Student: How does a binder grip helices where greasy leucines lie beside charged carboxylates? That is the problem posed by this Helicobacter chemotaxis phosphatase CheX-like domain-containing protein.

Target sequence: MLDKIIKNAFKQAIEDTLGKTPQVLDEKILEGFLSGIDIVYNDGDKNTITFISTREFLEKFGNGLLGEEDFDELALKDLSQELANLTIGLAKVLAVTEGVRFNISTPKVYGFGEFKDSSSKSLNFALEGARCSLFIHI

Starting nanobody: EVQLVESGGGVVQPGRSLRLSCAASGFYIILFTMHWVRQAPGKGLEWIGNINHFGRTNYNPSLKSLVTISRDDSTNTLYLQMNSLRAEDTAIYYCARSPPFSGELDYWGKGTLVTVSS

A model of the two together, with the target as the first chain:
Amino acid sequence: MLDKIIKNAFKQAIEDTLGKTPQVLDEKILEGFLSGIDIVYNDGDKNTITFISTREFLEKFGNGLLGEEDFDELALKDLSQELANLTIGLAKVLAVTEGVRFNISTPKVYGFGEFKDSSSKSLNFALEGARCSLFIHI
Amino acid sequence: EVQLVESGGGVVQPGRSLRLSCAASGFYIILFTMHWVRQAPGKGLEWIGNINHFGRTNYNPSLKSLVTISRDDSTNTLYLQMNSLRAEDTAIYYCARSPPFSGELDYWGKGTLVTVSS
Repeated sequence: MLDKIIKNAFKQAIEDTLGKTPQVLDEKILEGFLSGIDIVYNDGDKNTITFISTREFLEKFGNGLLGEEDFDELALKDLSQELANLTIGLAKVLAVTEGVRFNISTPKVYGFGEFKDSSSKSLNFALEGARCSLFIHI
Repeated sequence: EVQLVESGGGVVQPGRSLRLSCAASGFYIILFTMHWVRQAPGKGLEWIGNINHFGRTNYNPSLKSLVTISRDDSTNTLYLQMNSLRAEDTAIYYCARSPPFSGELDYWGKGTLVTVSS
């Protein structure tokens, strides 16, 4: 259920902000700009969502969001954080219609790196060939 | 299709309070910065304030003590609460949208007329 909510939120956030619909894929990526955000339920249980975005994805996201070119590494880290915030922020709104309520943390930014995936679930996307993967874990 | 529809305008007595609504469709307001702007008869546009996608509000300093902007994400609706209304608050009130980090207003509503009259 949470995976479907987050998938729909990601697609909708990109569509609303960029006017483009990302393609859903099975293939994950494990290297890119990393951000994490926690979903915290009323009982204190949580899920962590890790976002991994290629430079190309964040450049497309930033261009669509800001109308700007030539993002430096600090700006790309900020865009990675913002992608997580918009996606999970919308997921919170969409979850209410499914009877699910949660709070969200401020996204953590880890920078460019490799992710050691031990999760059981990933959501994988392409936007005009640029890649983003989300990993859902406890 | 992006649409913004203001409501709640009308004739109101000085000193009263009024809450305006802006129903958004075609997008989720939590993803954008939402603004209120007004235009008094024969005057230019006056920015009232906004609420960004994090929920943080910013106000025109001249109006800060008189207005409150809020939103209800579950109904996709933006609100403007106005207090202690005076004749100079007579205007057409517009809601408008901007991308989260842009100052440019890309979509506007048709506006709702507020007339403050004794």

Tutor: Every structure and outcome here is computed, by predicting the complex and assessing its interface, rather than measured. Numbering runs sequentially along each chain, without an antibody scheme, and all substitutions are in the nanobody.

Student: Should I expect phenylalanine 32 to tyrosine to boost binding?

Tutor: No, expect a large decline. In CDR1, Phe32 rests against target Asp16 and Thr17. With tyrosine, no reliable complex emerges; perhaps the added hydroxyl has no room.

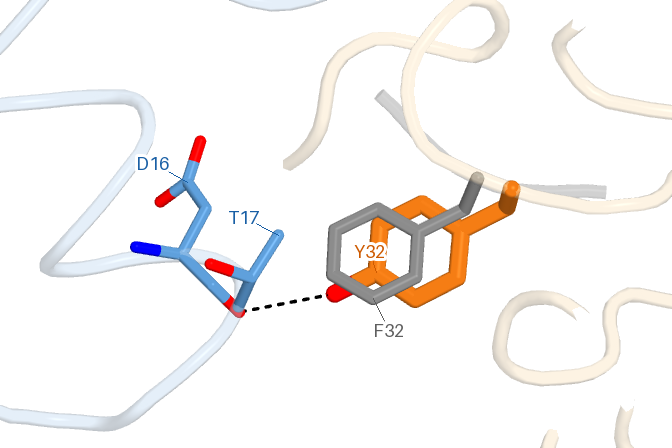
Phenylalanine 32 to tyrosine, with the old side chain gray, the new orange, and target Asp16 and Thr17 blue. These views use one predicted model apiece and draw its polar contacts as dashes; the text goes by what most predictions agree on, which may be fewer bonds.

Student: Would you keep a variant combining glycine 26 to asparagine, tyrosine 28 to aspartate and phenylalanine 54 to arginine?

Tutor: Drop it; predicted binding suffers badly, and its placement is uncertain. It removes rings that contact target Gln12, Leu90, Leu94 and Asn85, and may put negative charge near target Asp16. No single substitution can be blamed.

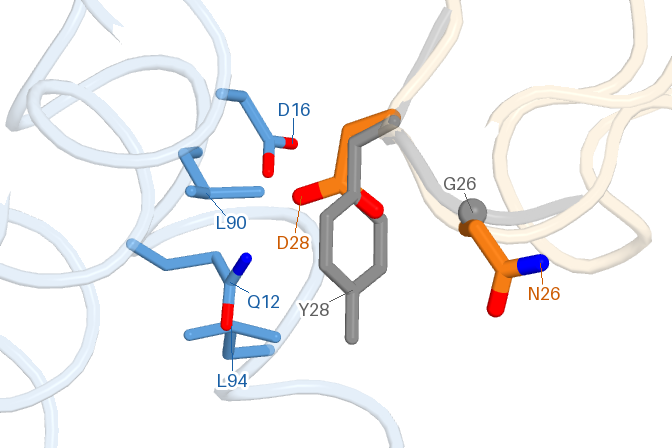
Tyrosine 28 to aspartate and glycine 26 to asparagine, overlaid on the earlier pose, with target Gln12, Asp16, Leu90 and Leu94.

Student: Would isoleucine 30 to valine, phenylalanine 32 to histidine and phenylalanine 101 to asparagine together disrupt binding?

Tutor: Yes, predicted binding weakens. Three hydrophobic contact residues in CDR1 and CDR3 become smaller or more polar, but without a dependable pose the cause stays open.

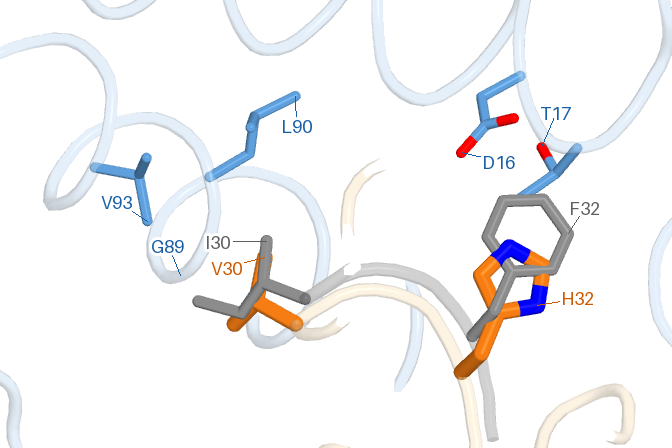
Isoleucine 30 to valine and phenylalanine 32 to histidine, with target Asp16, Thr17, Leu90 and Val93.

Student: What does leucine 31 to methionine do to affinity?

Tutor: It sharply reduces predicted affinity. The binder's Leu31 nestles among target Ala13, Asp16, Leu86 and Leu90. Longer, more flexible methionine gives no convincing pose, suggesting that shape matters here.

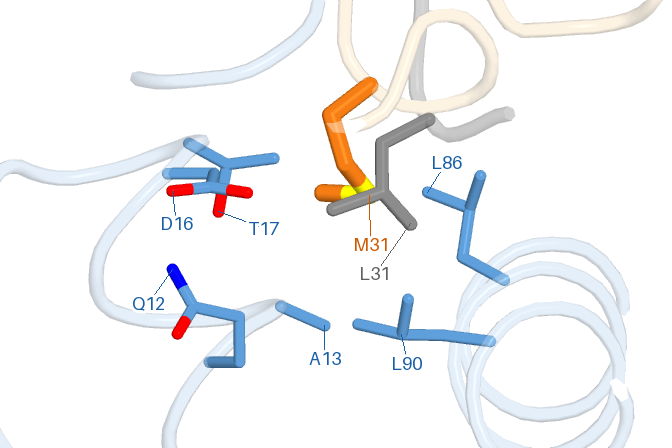
Leucine 31 to methionine, with target Ala13, Asp16, Leu86 and Leu90.

Student: Should phenylalanine 101 to leucine strengthen binding?

Tutor: Yes, a large boost is predicted, making this the best design so far. Both side chains touch target Leu65, Leu66 and Glu82, so the contacts alone don't explain it. The smaller leucine may fit more comfortably.

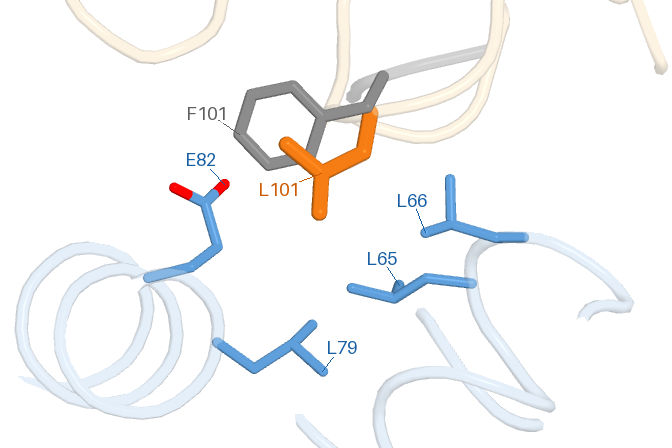
Phenylalanine 101 to leucine, with target Leu65, Leu66 and Glu82.

Student: With Leu101 carried forward, would you keep phenylalanine 32 to lysine?

Tutor: Drop it; modelled binding suffers greatly, with no trustworthy pose. Lysine could in principle pair with target Asp16, but the phenyl ring's packing seems more valuable.

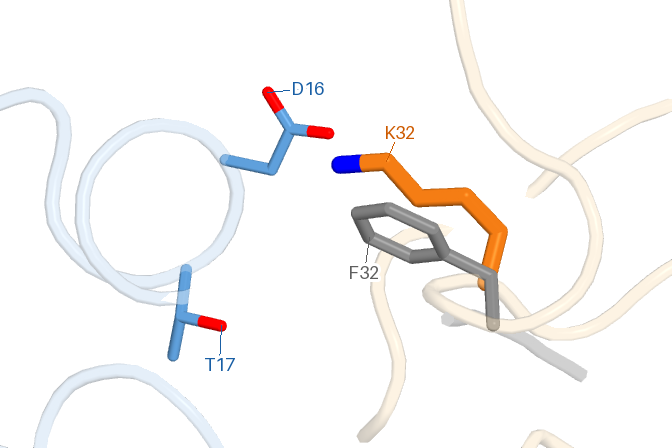
Phenylalanine 32 to lysine, with target Asp16 and Thr17.

Student: Would phenylalanine 54 to histidine disrupt binding?

Tutor: No, predicted binding looks undisturbed. This CDR2 residue still touches target Asn85 and adds hydrogen bonds to it and Glu82, while binder His53 loses its packing against Glu82. The cost of shedding water may offset the new bonds. Phe54 stays.

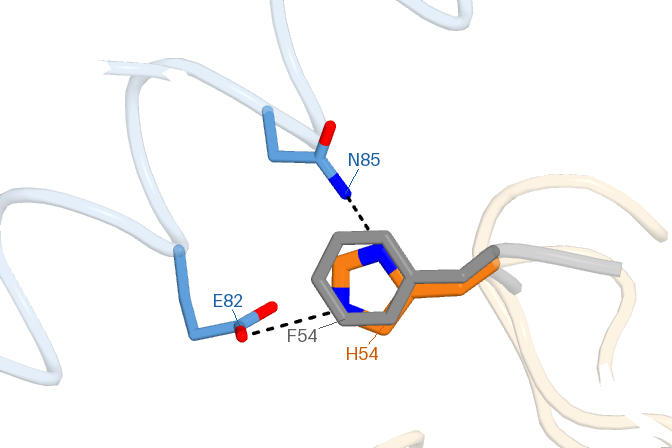
Phenylalanine 54 to histidine, with target Glu82 and Asn85.

Student: What does leucine 101 to serine do to affinity?

Tutor: Computed affinity falls steeply. Serine keeps contact with target Leu66 but loses Leu65 and Glu82, probably being too small and polar for this spot.

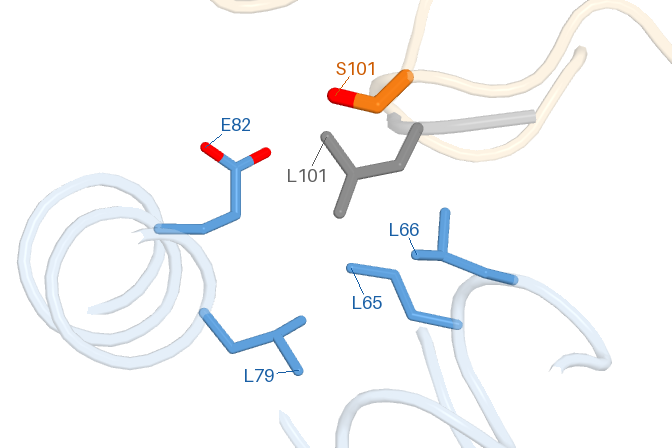
Leucine 101 to serine, with target Leu65, Leu66 and Glu82.

Student: Should I expect a boost from leucine 31 to valine, proline 99 to glutamate and serine 102 to threonine?

Tutor: No, expect a large decline, with no reliable pose. Binder Pro99 and Ser102 only graze the target around Leu65, so shortening the well-packed Leu31 is a plausible but unproven cause.

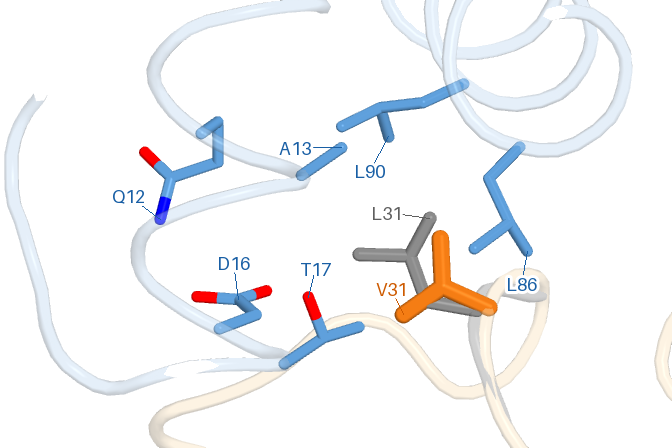
Leucine 31 to valine, overlaid on the earlier pose, with target Ala13, Asp16, Leu86 and Leu90.

Student: Would you keep tyrosine 28 to tryptophan?

Tutor: Drop it; predicted binding suffers. Tryptophan preserves the backbone hydrogen bond to target Asp16 and the contacts with Leu90 and Leu94, but trades Gln12 for Val93. The bulkier ring may span the site less well.

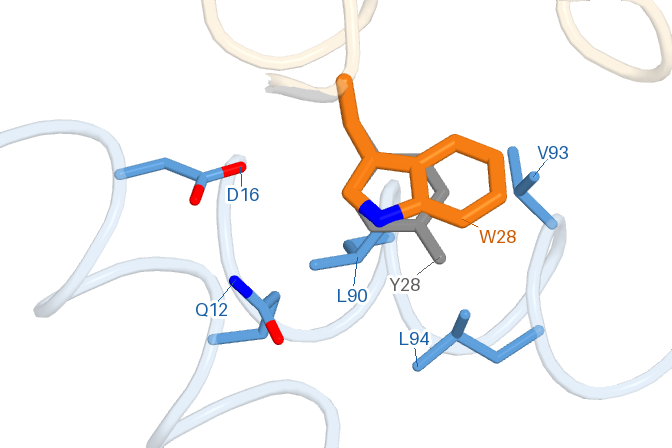
Tyrosine 28 to tryptophan, with target Gln12, Asp16, Leu90, Val93 and Leu94.

Student: Would proline 100 to alanine disrupt binding?

Tutor: Yes, modelled binding weakens. Proline lies against target Leu65 and Leu86, whereas alanine makes no lasting contact, and binder Phe32 loses target Thr17. The proline ring probably supplies both packing and CDR3 rigidity.

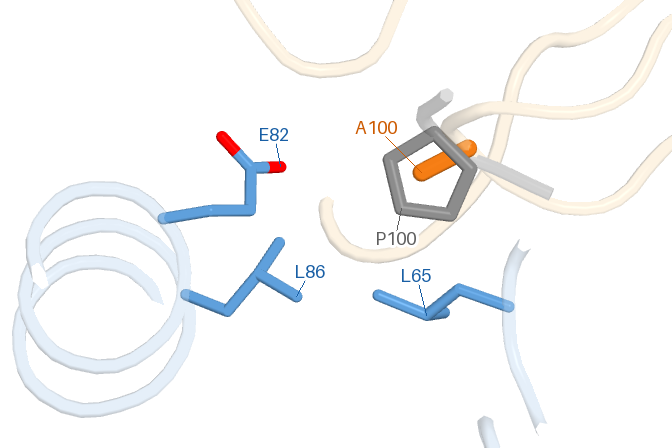
Proline 100 to alanine, with target Leu65, Glu82 and Leu86.

Student: How does histidine 53 to asparagine affect affinity?

Tutor: It leaves predicted affinity about the same, so His53 stays. Asparagine retains the hydrogen bond to target Glu82 and the contact with Leu86, which may be what matters. Meanwhile, binder Pro100 gains target Glu82, and binder Leu101 loses target Leu65 and Leu66.

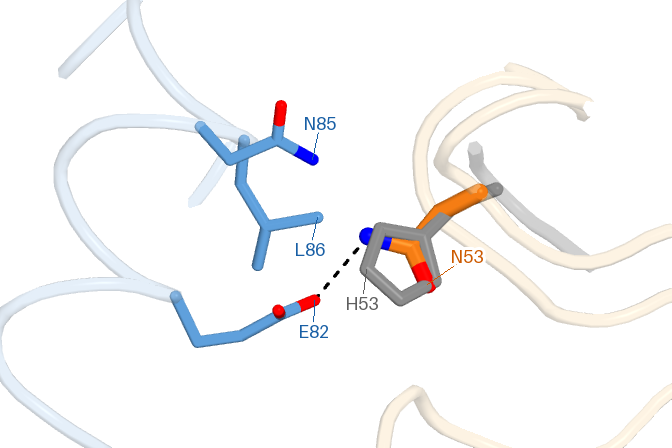
Histidine 53 to asparagine, with target Glu82 and Leu86.

Student: Should leucine 31 to isoleucine improve binding?

Tutor: No, expect a steep decline. Isoleucine keeps target Ala13 and Asp16 but misses Leu86 and Leu90, and binder Phe32 loses target Thr17. Branching nearer the backbone apparently stops it bridging the helices.

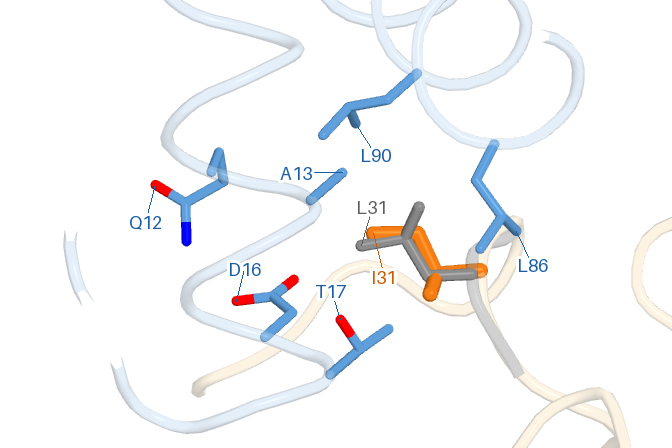
Leucine 31 to isoleucine, with target Ala13, Asp16, Leu86 and Leu90.

Student: Would you keep isoleucine 30 to leucine?

Tutor: Drop it; computed binding suffers. Leucine still touches target Leu90 and Val93 but not Gly89. The cause may be its different branching more than that particular contact.

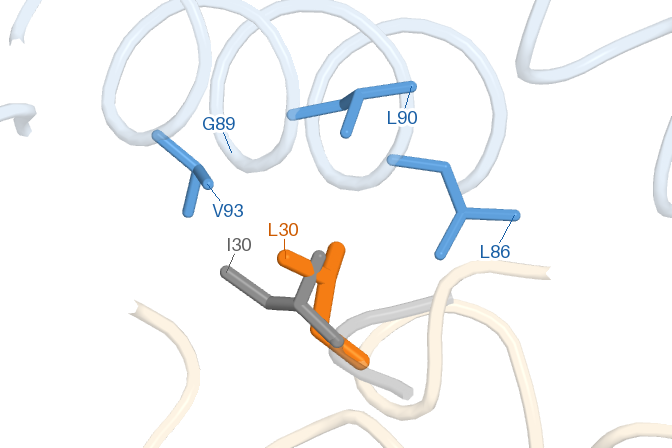
Isoleucine 30 to leucine, with target Gly89, Leu90 and Val93.

Student: Would phenylalanine 54 to leucine disrupt binding?

Tutor: No, it enhances predicted binding and joins the best design so far. Leucine meets target Asn85 as the ring does. Binder His53 loses packing against target Glu82, and binder Leu101 against target Leu65 and Leu66, so the contacts don't explain the gain.

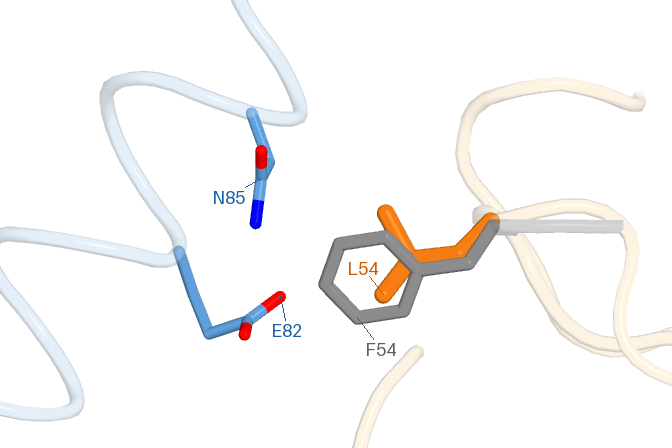
Phenylalanine 54 to leucine, with target Glu82 and Asn85.

Student: What do tyrosine 28 to serine, leucine 31 to methionine and histidine 53 to arginine do together?

Tutor: They greatly reduce predicted affinity and leave the pose unresolved. All three replace residues touching target Leu86 or Leu90. Methionine is unfavorable alone, though the others may contribute.

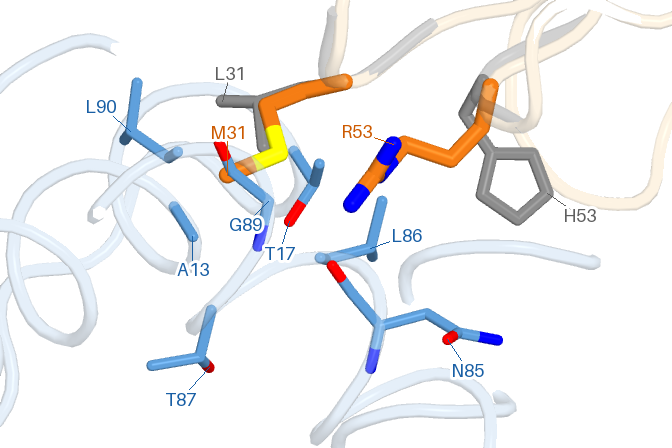
Leucine 31 to methionine and histidine 53 to arginine, overlaid on the earlier pose, with target Ala13, Asn85, Leu86 and Leu90.

Student: Should I expect a boost from isoleucine 30 to valine, threonine 33 to serine and leucine 105 to isoleucine?

Tutor: Yes, a boost is predicted, and all three carry forward. Valine, branched like isoleucine, holds target Leu90 and Val93 while losing Gly89. Binder positions 33 and 105 make no persistent target contact before or after, and might influence loop shape. The credit cannot be divided.

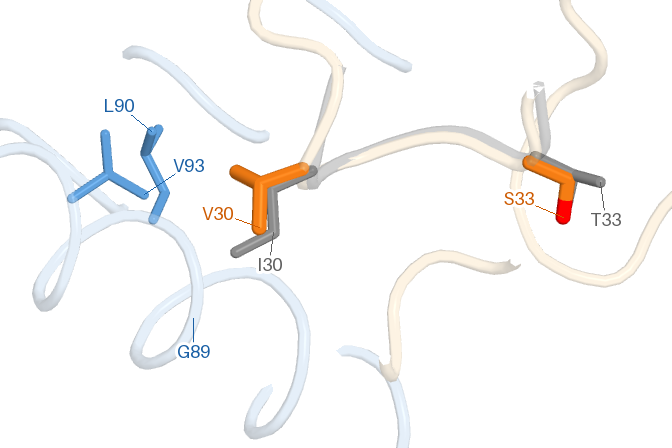
Isoleucine 30 to valine and threonine 33 to serine, with target Gly89, Leu90 and Val93.

Student: Would you keep leucine 101 to glycine, serine 102 to arginine and glycine 103 to serine?

Tutor: Drop that variant; predicted binding suffers severely, with no credible pose. It removes the leucine resting on target Glu82 and may reshape CDR3.

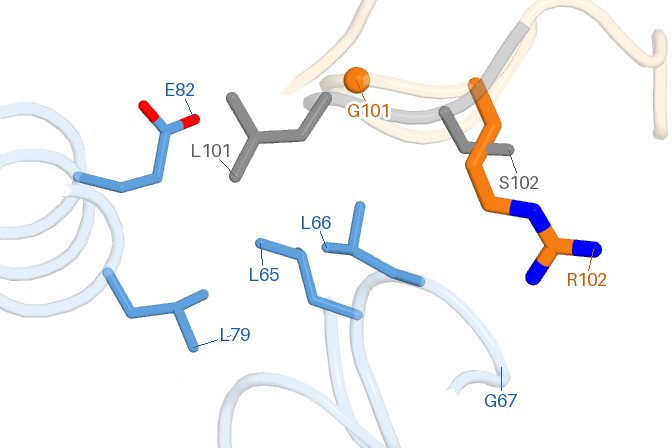
Serine 102 to arginine and leucine 101 to glycine, with target Leu65, Leu66 and Glu82.

Student: Which design ranks highest overall?

Tutor: The one carrying Val30, Ser33, Leu54, Leu101 and Ile105, predicted to bind far better than the start: EVQLVESGGGVVQPGRSLRLSCAASGFYIVLFSMHWVRQAPGKGLEWIGNINHLGRTNYNPSLKSLVTISRDDSTNTLYLQMNSLRAEDTAIYYCARSPPLSGEIDYWGKGTLVTVSS

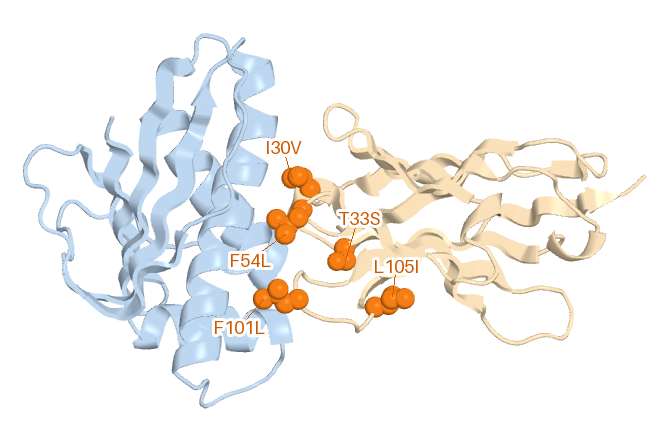
The final complex, with the target pale blue, the binder pale orange and side chains differing from the start as orange spheres.

Student: So what does this target want from a binder?

Tutor: The predictions favor closely fitted, largely nonpolar side chains, even beside the carboxylates. In CDR1, that means Tyr28 against target Gln12, Leu90 and Leu94, Leu31 bridging the helices, and Phe32 over target Asp16 and Thr17. Binder position 30 suits isoleucine, or valine alongside Ser33 and Ile105; it contacts target Val93, as does framework Asp73.

In CDR2, they favor a hydrogen-bonding histidine or asparagine at 53 for target Glu82, and leucine at 54 against target Asn85. In CDR3, they favor Pro100 against target Thr17, Leu65 and Leu86, and Leu101 beside target Glu82.

They argue against added polarity at binder position 32, tryptophan at 28, leucine at 30, very small residues at 100 or 101, and even conservative replacements for Leu31.